# Editing a minibinder against a bacterial CoA-binding domain

The target was a bacterial CoA-binding domain-containing protein.

Target sequence: MAKKEFALSGASADPSKYGNIILKKMSRNGYNVFPVNSVETAIDGITCFANIDSLPEEIKFINFVTAPKRSIRLLGACVRKGIEIAWFQPGAYDCAVIGEYESAGIRTIYGPCIMVAAQTCS

Starting binder: MEVLLQLFYAYRGKRATIYFIRDGNEKFVDVERKGKTIRGLLDKNGNLELVEMSSNISLKNAKERSEILDVMEELSKFFGEMLN

All structures and binding effects described here were predicted by computer, not measured in a laboratory.

## The first strand and the helix

In round 1, Y9F, G46F and R65M together produced tighter predicted binding than the starting design. Binder Phe9, on the first strand, lay against target Arg107 as the tyrosine had, while positions 46 and 65 had no stable target contact before or after. The binder shifted, bringing its helix residues Val71 and Leu75 against target Arg107 and Ile109, respectively. No single edit could be credited, and all three went into the current lead.

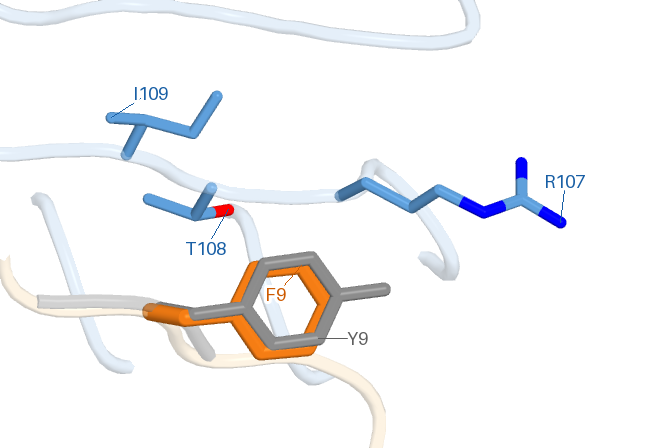
Y9F beside target Arg107, Thr108 and Ile109, with the old side chain in gray, the new one in orange and target residues in blue. Throughout, dashed lines are the polar contacts of just the one model drawn; the text counts only contacts that most of the models share.

Round 2 tried F79L, which raised predicted affinity over the current lead. On the binder's helix, Phe79 had touched target Met26, Tyr31, Phe61, Trp87 and Ile114. Leu79 kept Trp87 and made a backbone hydrogen bond to Tyr31. The smaller, more flexible side chain may have let the helix settle better on this aromatic patch. The edit was kept.

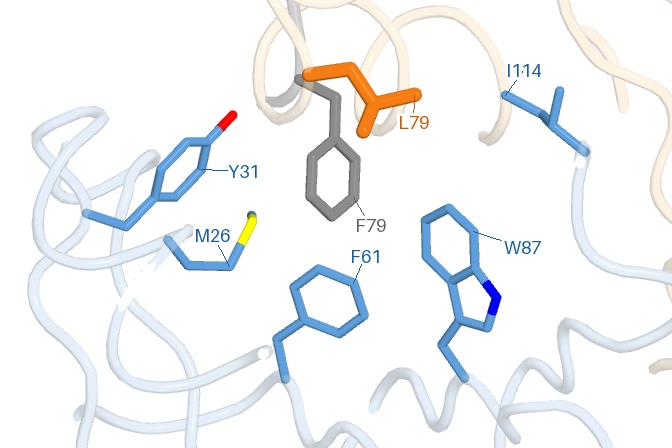
F79L among target Met26, Tyr31, Phe61, Trp87 and Ile114.

The round 3 variant, with G13M, L75F and M82W, showed poorer predicted binding. Binder Met13 kept the backbone hydrogen bond to target Glu102, and Trp82 reached target Phe61 and Trp87. But the binder moved, and Phe75 lost leucine's hold on target Trp87 and Ile109, which may have outweighed the gains.

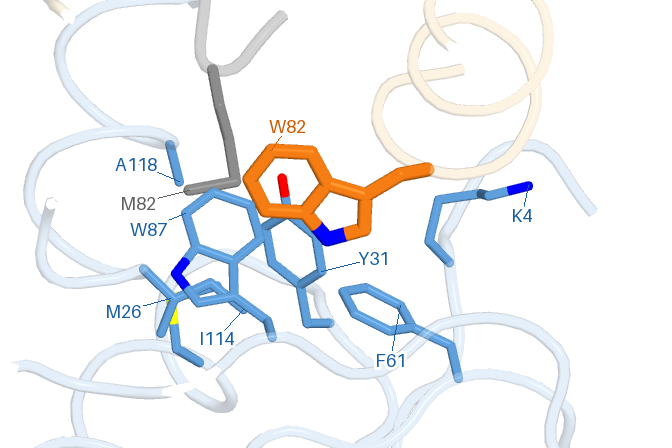
M82W near target Tyr31, Phe61 and Trp87, with the old binder laid onto the new pose.

Introducing L75F alone in round 4 decreased predicted affinity. Again the binder shifted, and its position 75 came away from target Trp87 and Ile109. Both side chains are hydrophobic, so the likely difficulty was fitting a rigid ring where leucine had sat.

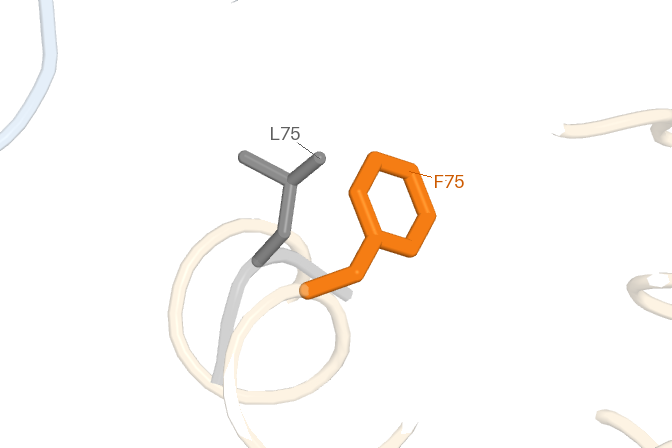
L75F, with the old binder laid onto the new pose.

In round 5, Y11A produced much looser predicted binding than the current lead. At the end of the binder's first strand, Tyr11 had spanned target Gly105, Ile106 and Arg107, whereas alanine reached only Arg107. The pose changed, and binder Arg12 and Gly13 lost their backbone hydrogen bonds to target Glu102. The ring probably helped hold this end of the strand down.

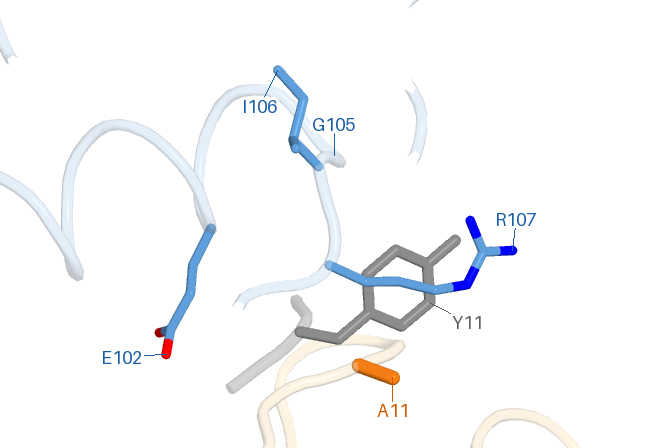
Y11A beside target Glu102, Gly105, Ile106 and Arg107.

Round 6 turned to L79V, and predicted affinity fell. Binder Val79 still touched target Trp87 but lost the backbone hydrogen bond to Tyr31, and binder Met82 also parted from that tyrosine. Valine is shorter than leucine and branches next to the backbone, which may have suited this helical position less well.

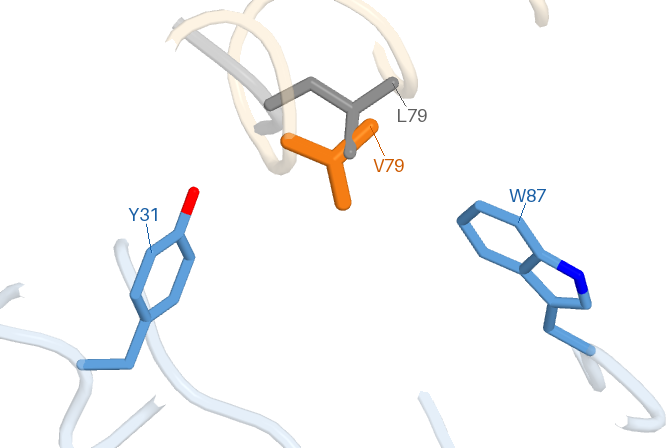
L79V next to target Tyr31 and Trp87.

Round 7's variant, with L5H, E74F and L79V, showed weaker modelled binding. Binder Phe74 made fuller contact with target Ile85 than glutamate had. However, in a shifted pose, the more polar His5 lost leucine's contact with target Ile114, and Val79 again lacked the bond to target Tyr31. Since L79V was unfavorable alone, the effects of the other edits stayed unclear.

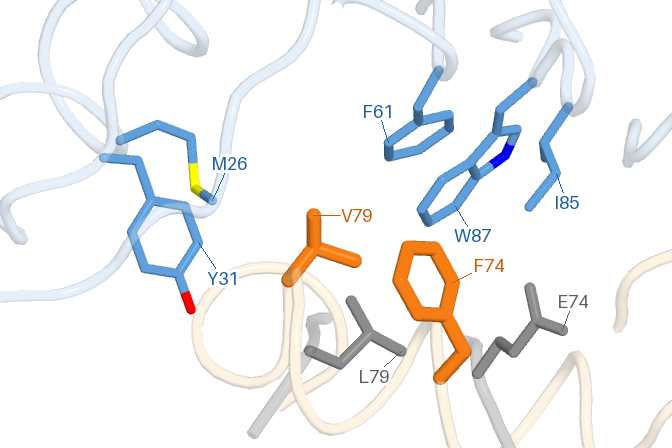
L79V and E74F with target Met26, Tyr31, Ile85 and Trp87.

## The strand's tip and its neighbors

Introducing Y11N, G13K and F78W in round 8 decreased computed affinity. Binder Trp78 kept phenylalanine's contacts, added target Met26 and hydrogen-bonded to the backbone of target Lys3. Binder Lys13 preserved the backbone bond to target Glu102. The visible loss was at Asn11, which no longer covered target Gly105 and Ile106, making it a plausible cause.

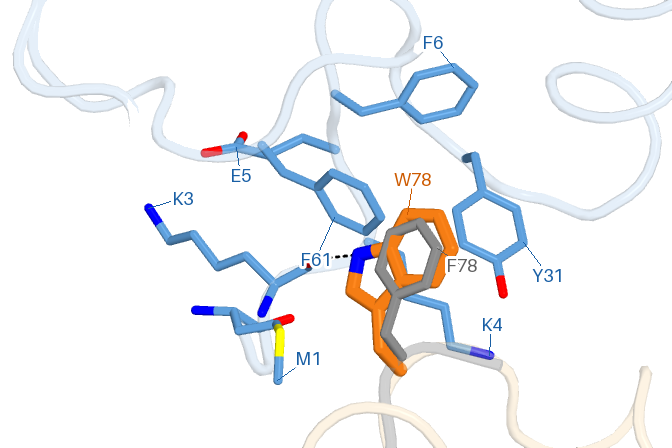
F78W among target Lys3, Phe6, Tyr31 and Phe61.

In round 9, Y11T, R12D and G13N gave far looser predicted binding. Binder Thr11 traded tyrosine's broad packing for hydrogen bonds to the backbone of target Gly105 and Ile106. Binder positions 12 and 13 kept their backbone bonds to target Glu102, but Asp12 lost arginine's contact with Gly105. Reduced packing, and perhaps a negative charge near the glutamate, could explain the drop.

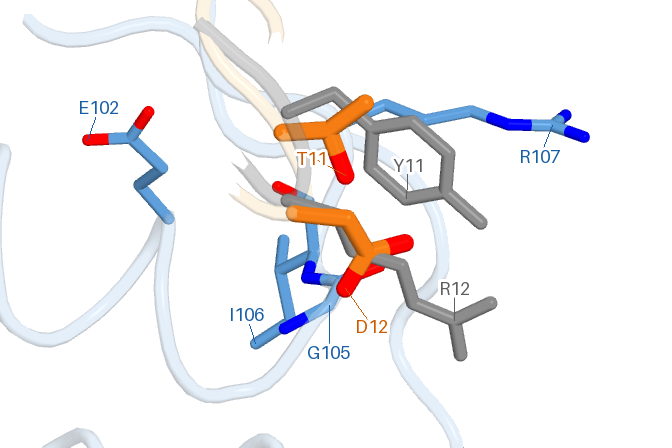
Y11T and R12D beside target Glu102, Gly105, Ile106 and Arg107.

Round 10 combined F8I, A10Y and R15H, and expected affinity dropped sharply. In the current lead, Phe8 and Ala10 paired backbone to backbone with target Tyr110 and Thr108, as strands do in a sheet, while Arg15 formed a salt bridge with target Glu102. The variant could not be placed reliably, so its contacts were unknown. Tyrosine might have crowded the pairing, and a mostly neutral histidine would be a poor salt-bridge partner.

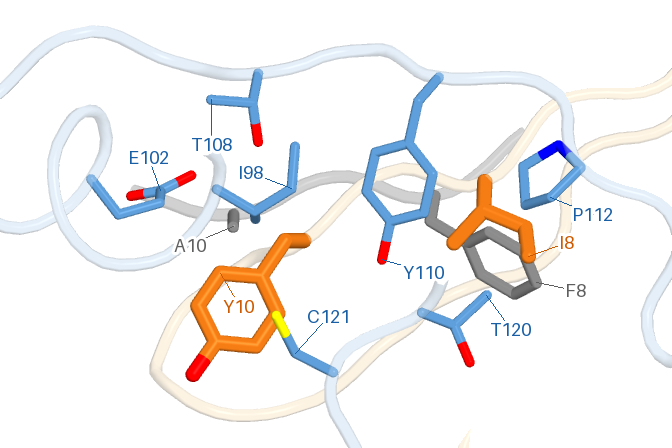
F8I and A10Y with target Glu102, Thr108, Tyr110 and Pro112.

## The helix end and the tail

The round 11 variant, with L75F, K77I and L79A, showed poorer predicted binding. This time binder Phe75 did rest against target Phe61, Trp87 and Ile109, and Ile77 reached target Lys4 and Tyr31. Yet binder positions 78 and 79 both lost their backbone hydrogen bonds to Tyr31, suggesting a less well-seated helix end.

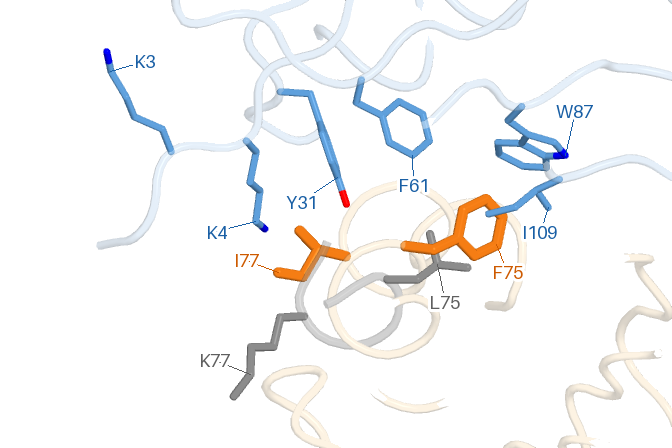
L75F and K77I near target Lys4, Tyr31, Phe61, Trp87 and Ile109.

Introducing E81S, M82S and L83P in round 12 increased predicted affinity. In the binder's tail, Ser81 only grazed target Ala2 and Lys4, Ser82 exchanged methionine's contacts with target Met26 and Tyr31 for Lys4, and position 83 still had no lasting contact. Farther away, binder Leu4, Leu5 and Phe20 gained target Thr120, Ala117 and Cys121, respectively. A less bulky tail may have allowed better seating overall, and the three edits joined the current lead together.

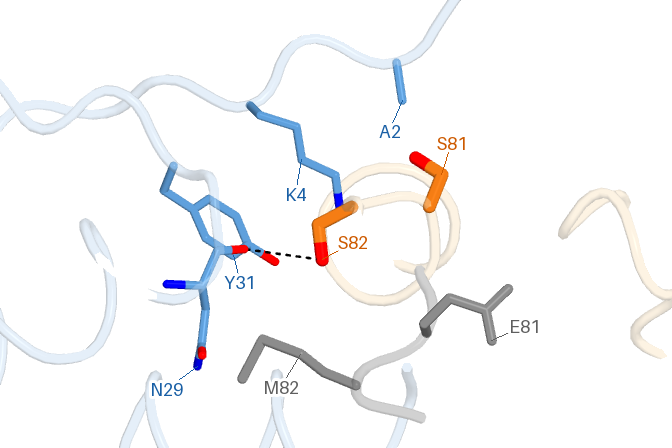
M82S and E81S near target Ala2, Lys4, Asn29 and Tyr31, with the old binder laid onto the new pose.

## Both ends of the interface

In round 13, R12V produced much looser predicted binding than the current lead. In the binder's loop, Arg12 had touched target Gly105 and shared a backbone hydrogen bond with Glu102. No dependable pose emerged for the variant, so contacts could not explain the result. Valine's branching may have disfavored the loop's shape.

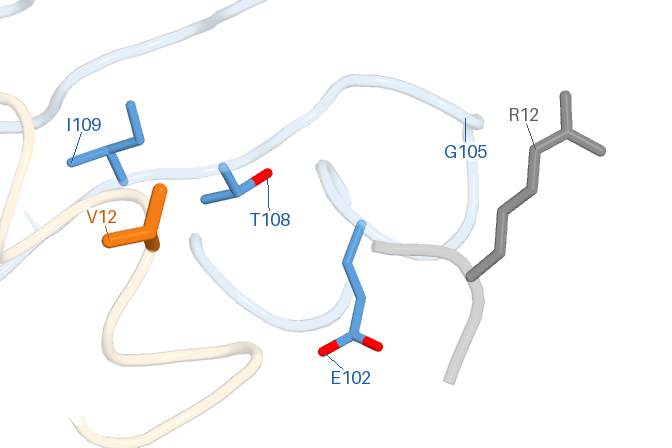
R12V near target Glu102 and Gly105, with the variant laid onto the earlier design's pose.

Round 14 tested Y11S, which greatly lowered predicted affinity. Like alanine, serine at binder position 11 touched target Arg107 but missed Gly105 and Ile106. A new salt bridge between binder Glu74 and target Arg107 apparently could not make up for the ring.

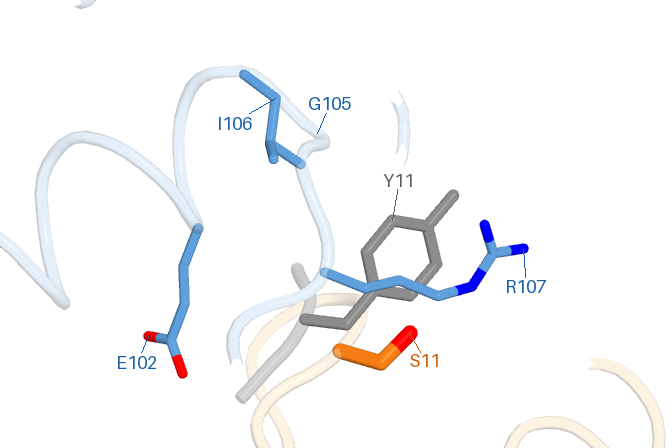
Y11S beside target Glu102, Gly105, Ile106 and Arg107.

Round 15's variant, with Y11E, L79F and S82E, showed essentially unchanged predicted binding and was not kept. Binder Glu11 lost target Gly105 and Ile106 but formed a salt bridge with Arg107, possibly offsetting the missing ring. Phe79 added target Ile114 and switched its backbone bond from target Tyr31 to Lys4, while Glu82 hardly reached the target. Gains and losses may have cancelled.

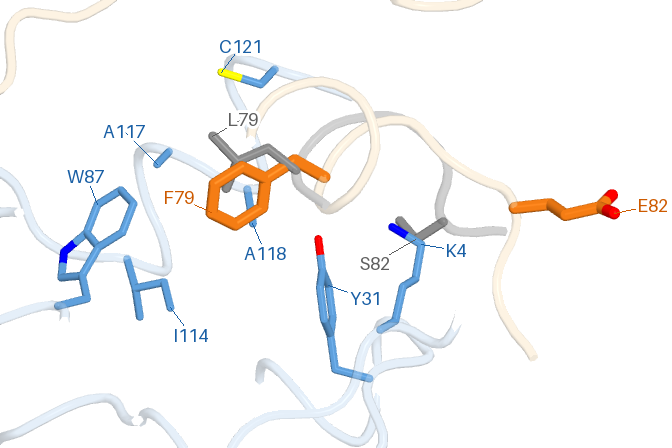
L79F and S82E with target Lys4, Tyr31, Trp87 and Ile114.

Introducing Y11E, L79F and S81E in round 16 left predicted affinity about the same, so the current lead stood. Binder Glu11 again paired with target Arg107, this time retaining Gly105. Phe79 repeated its contacts from round 15, and Glu81 gained a backbone hydrogen bond to target Lys4. Charge pairing again seemed a possible substitute for tyrosine, though Y11E was never tested alone.

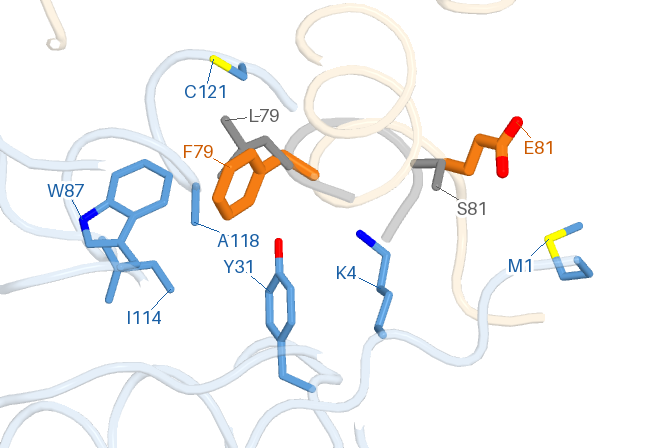
L79F and S81E with target Lys4, Tyr31, Trp87 and Ile114.

## The whole interface

The best design came from round 12 and carried Y9F, G46F, R65M, F79L, E81S, M82S and L83P. It was predicted to bind far better than the start, with a confidently modelled interface.

Final binder: MEVLLQLFFAYRGKRATIYFIRDGNEKFVDVERKGKTIRGLLDKNFNLELVEMSSNISLKNAKEMSEILDVMEELSKFLGSSPN

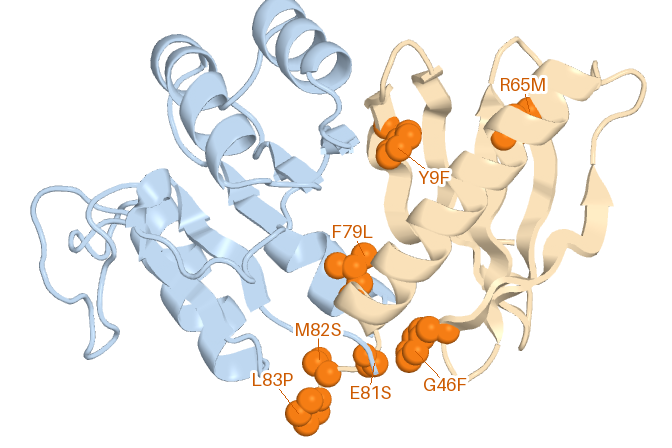
The final complex, with the target in pale blue, the binder in pale orange and side chains that differ from the start as orange spheres.

The predictions favored a binder strand paired with target Thr108 and Tyr110 through Ala10 and Phe8, supported by hydrophobic leucines at positions 4, 5 and 7. At its tip, they favored Tyr11 lying across target Gly105 to Arg107, with binder Arg12, Gly13 and Arg15 holding target Glu102. Small side chains at position 11 and valine at 12 were especially costly, although glutamate at 11 was tolerated alongside other edits.

On the binder's helix, the preferred set was Leu75, Phe78 and Leu79, covering the target's hydrophobic patch around Tyr31, Phe61, Trp87 and Ile109, followed by a compact serine and proline tail. Phenylalanine at 75 and valine at 79 were choices to avoid, and leucine beat phenylalanine at 79 when compared directly. On this patch, the predictions appeared to reward fit more than bulk.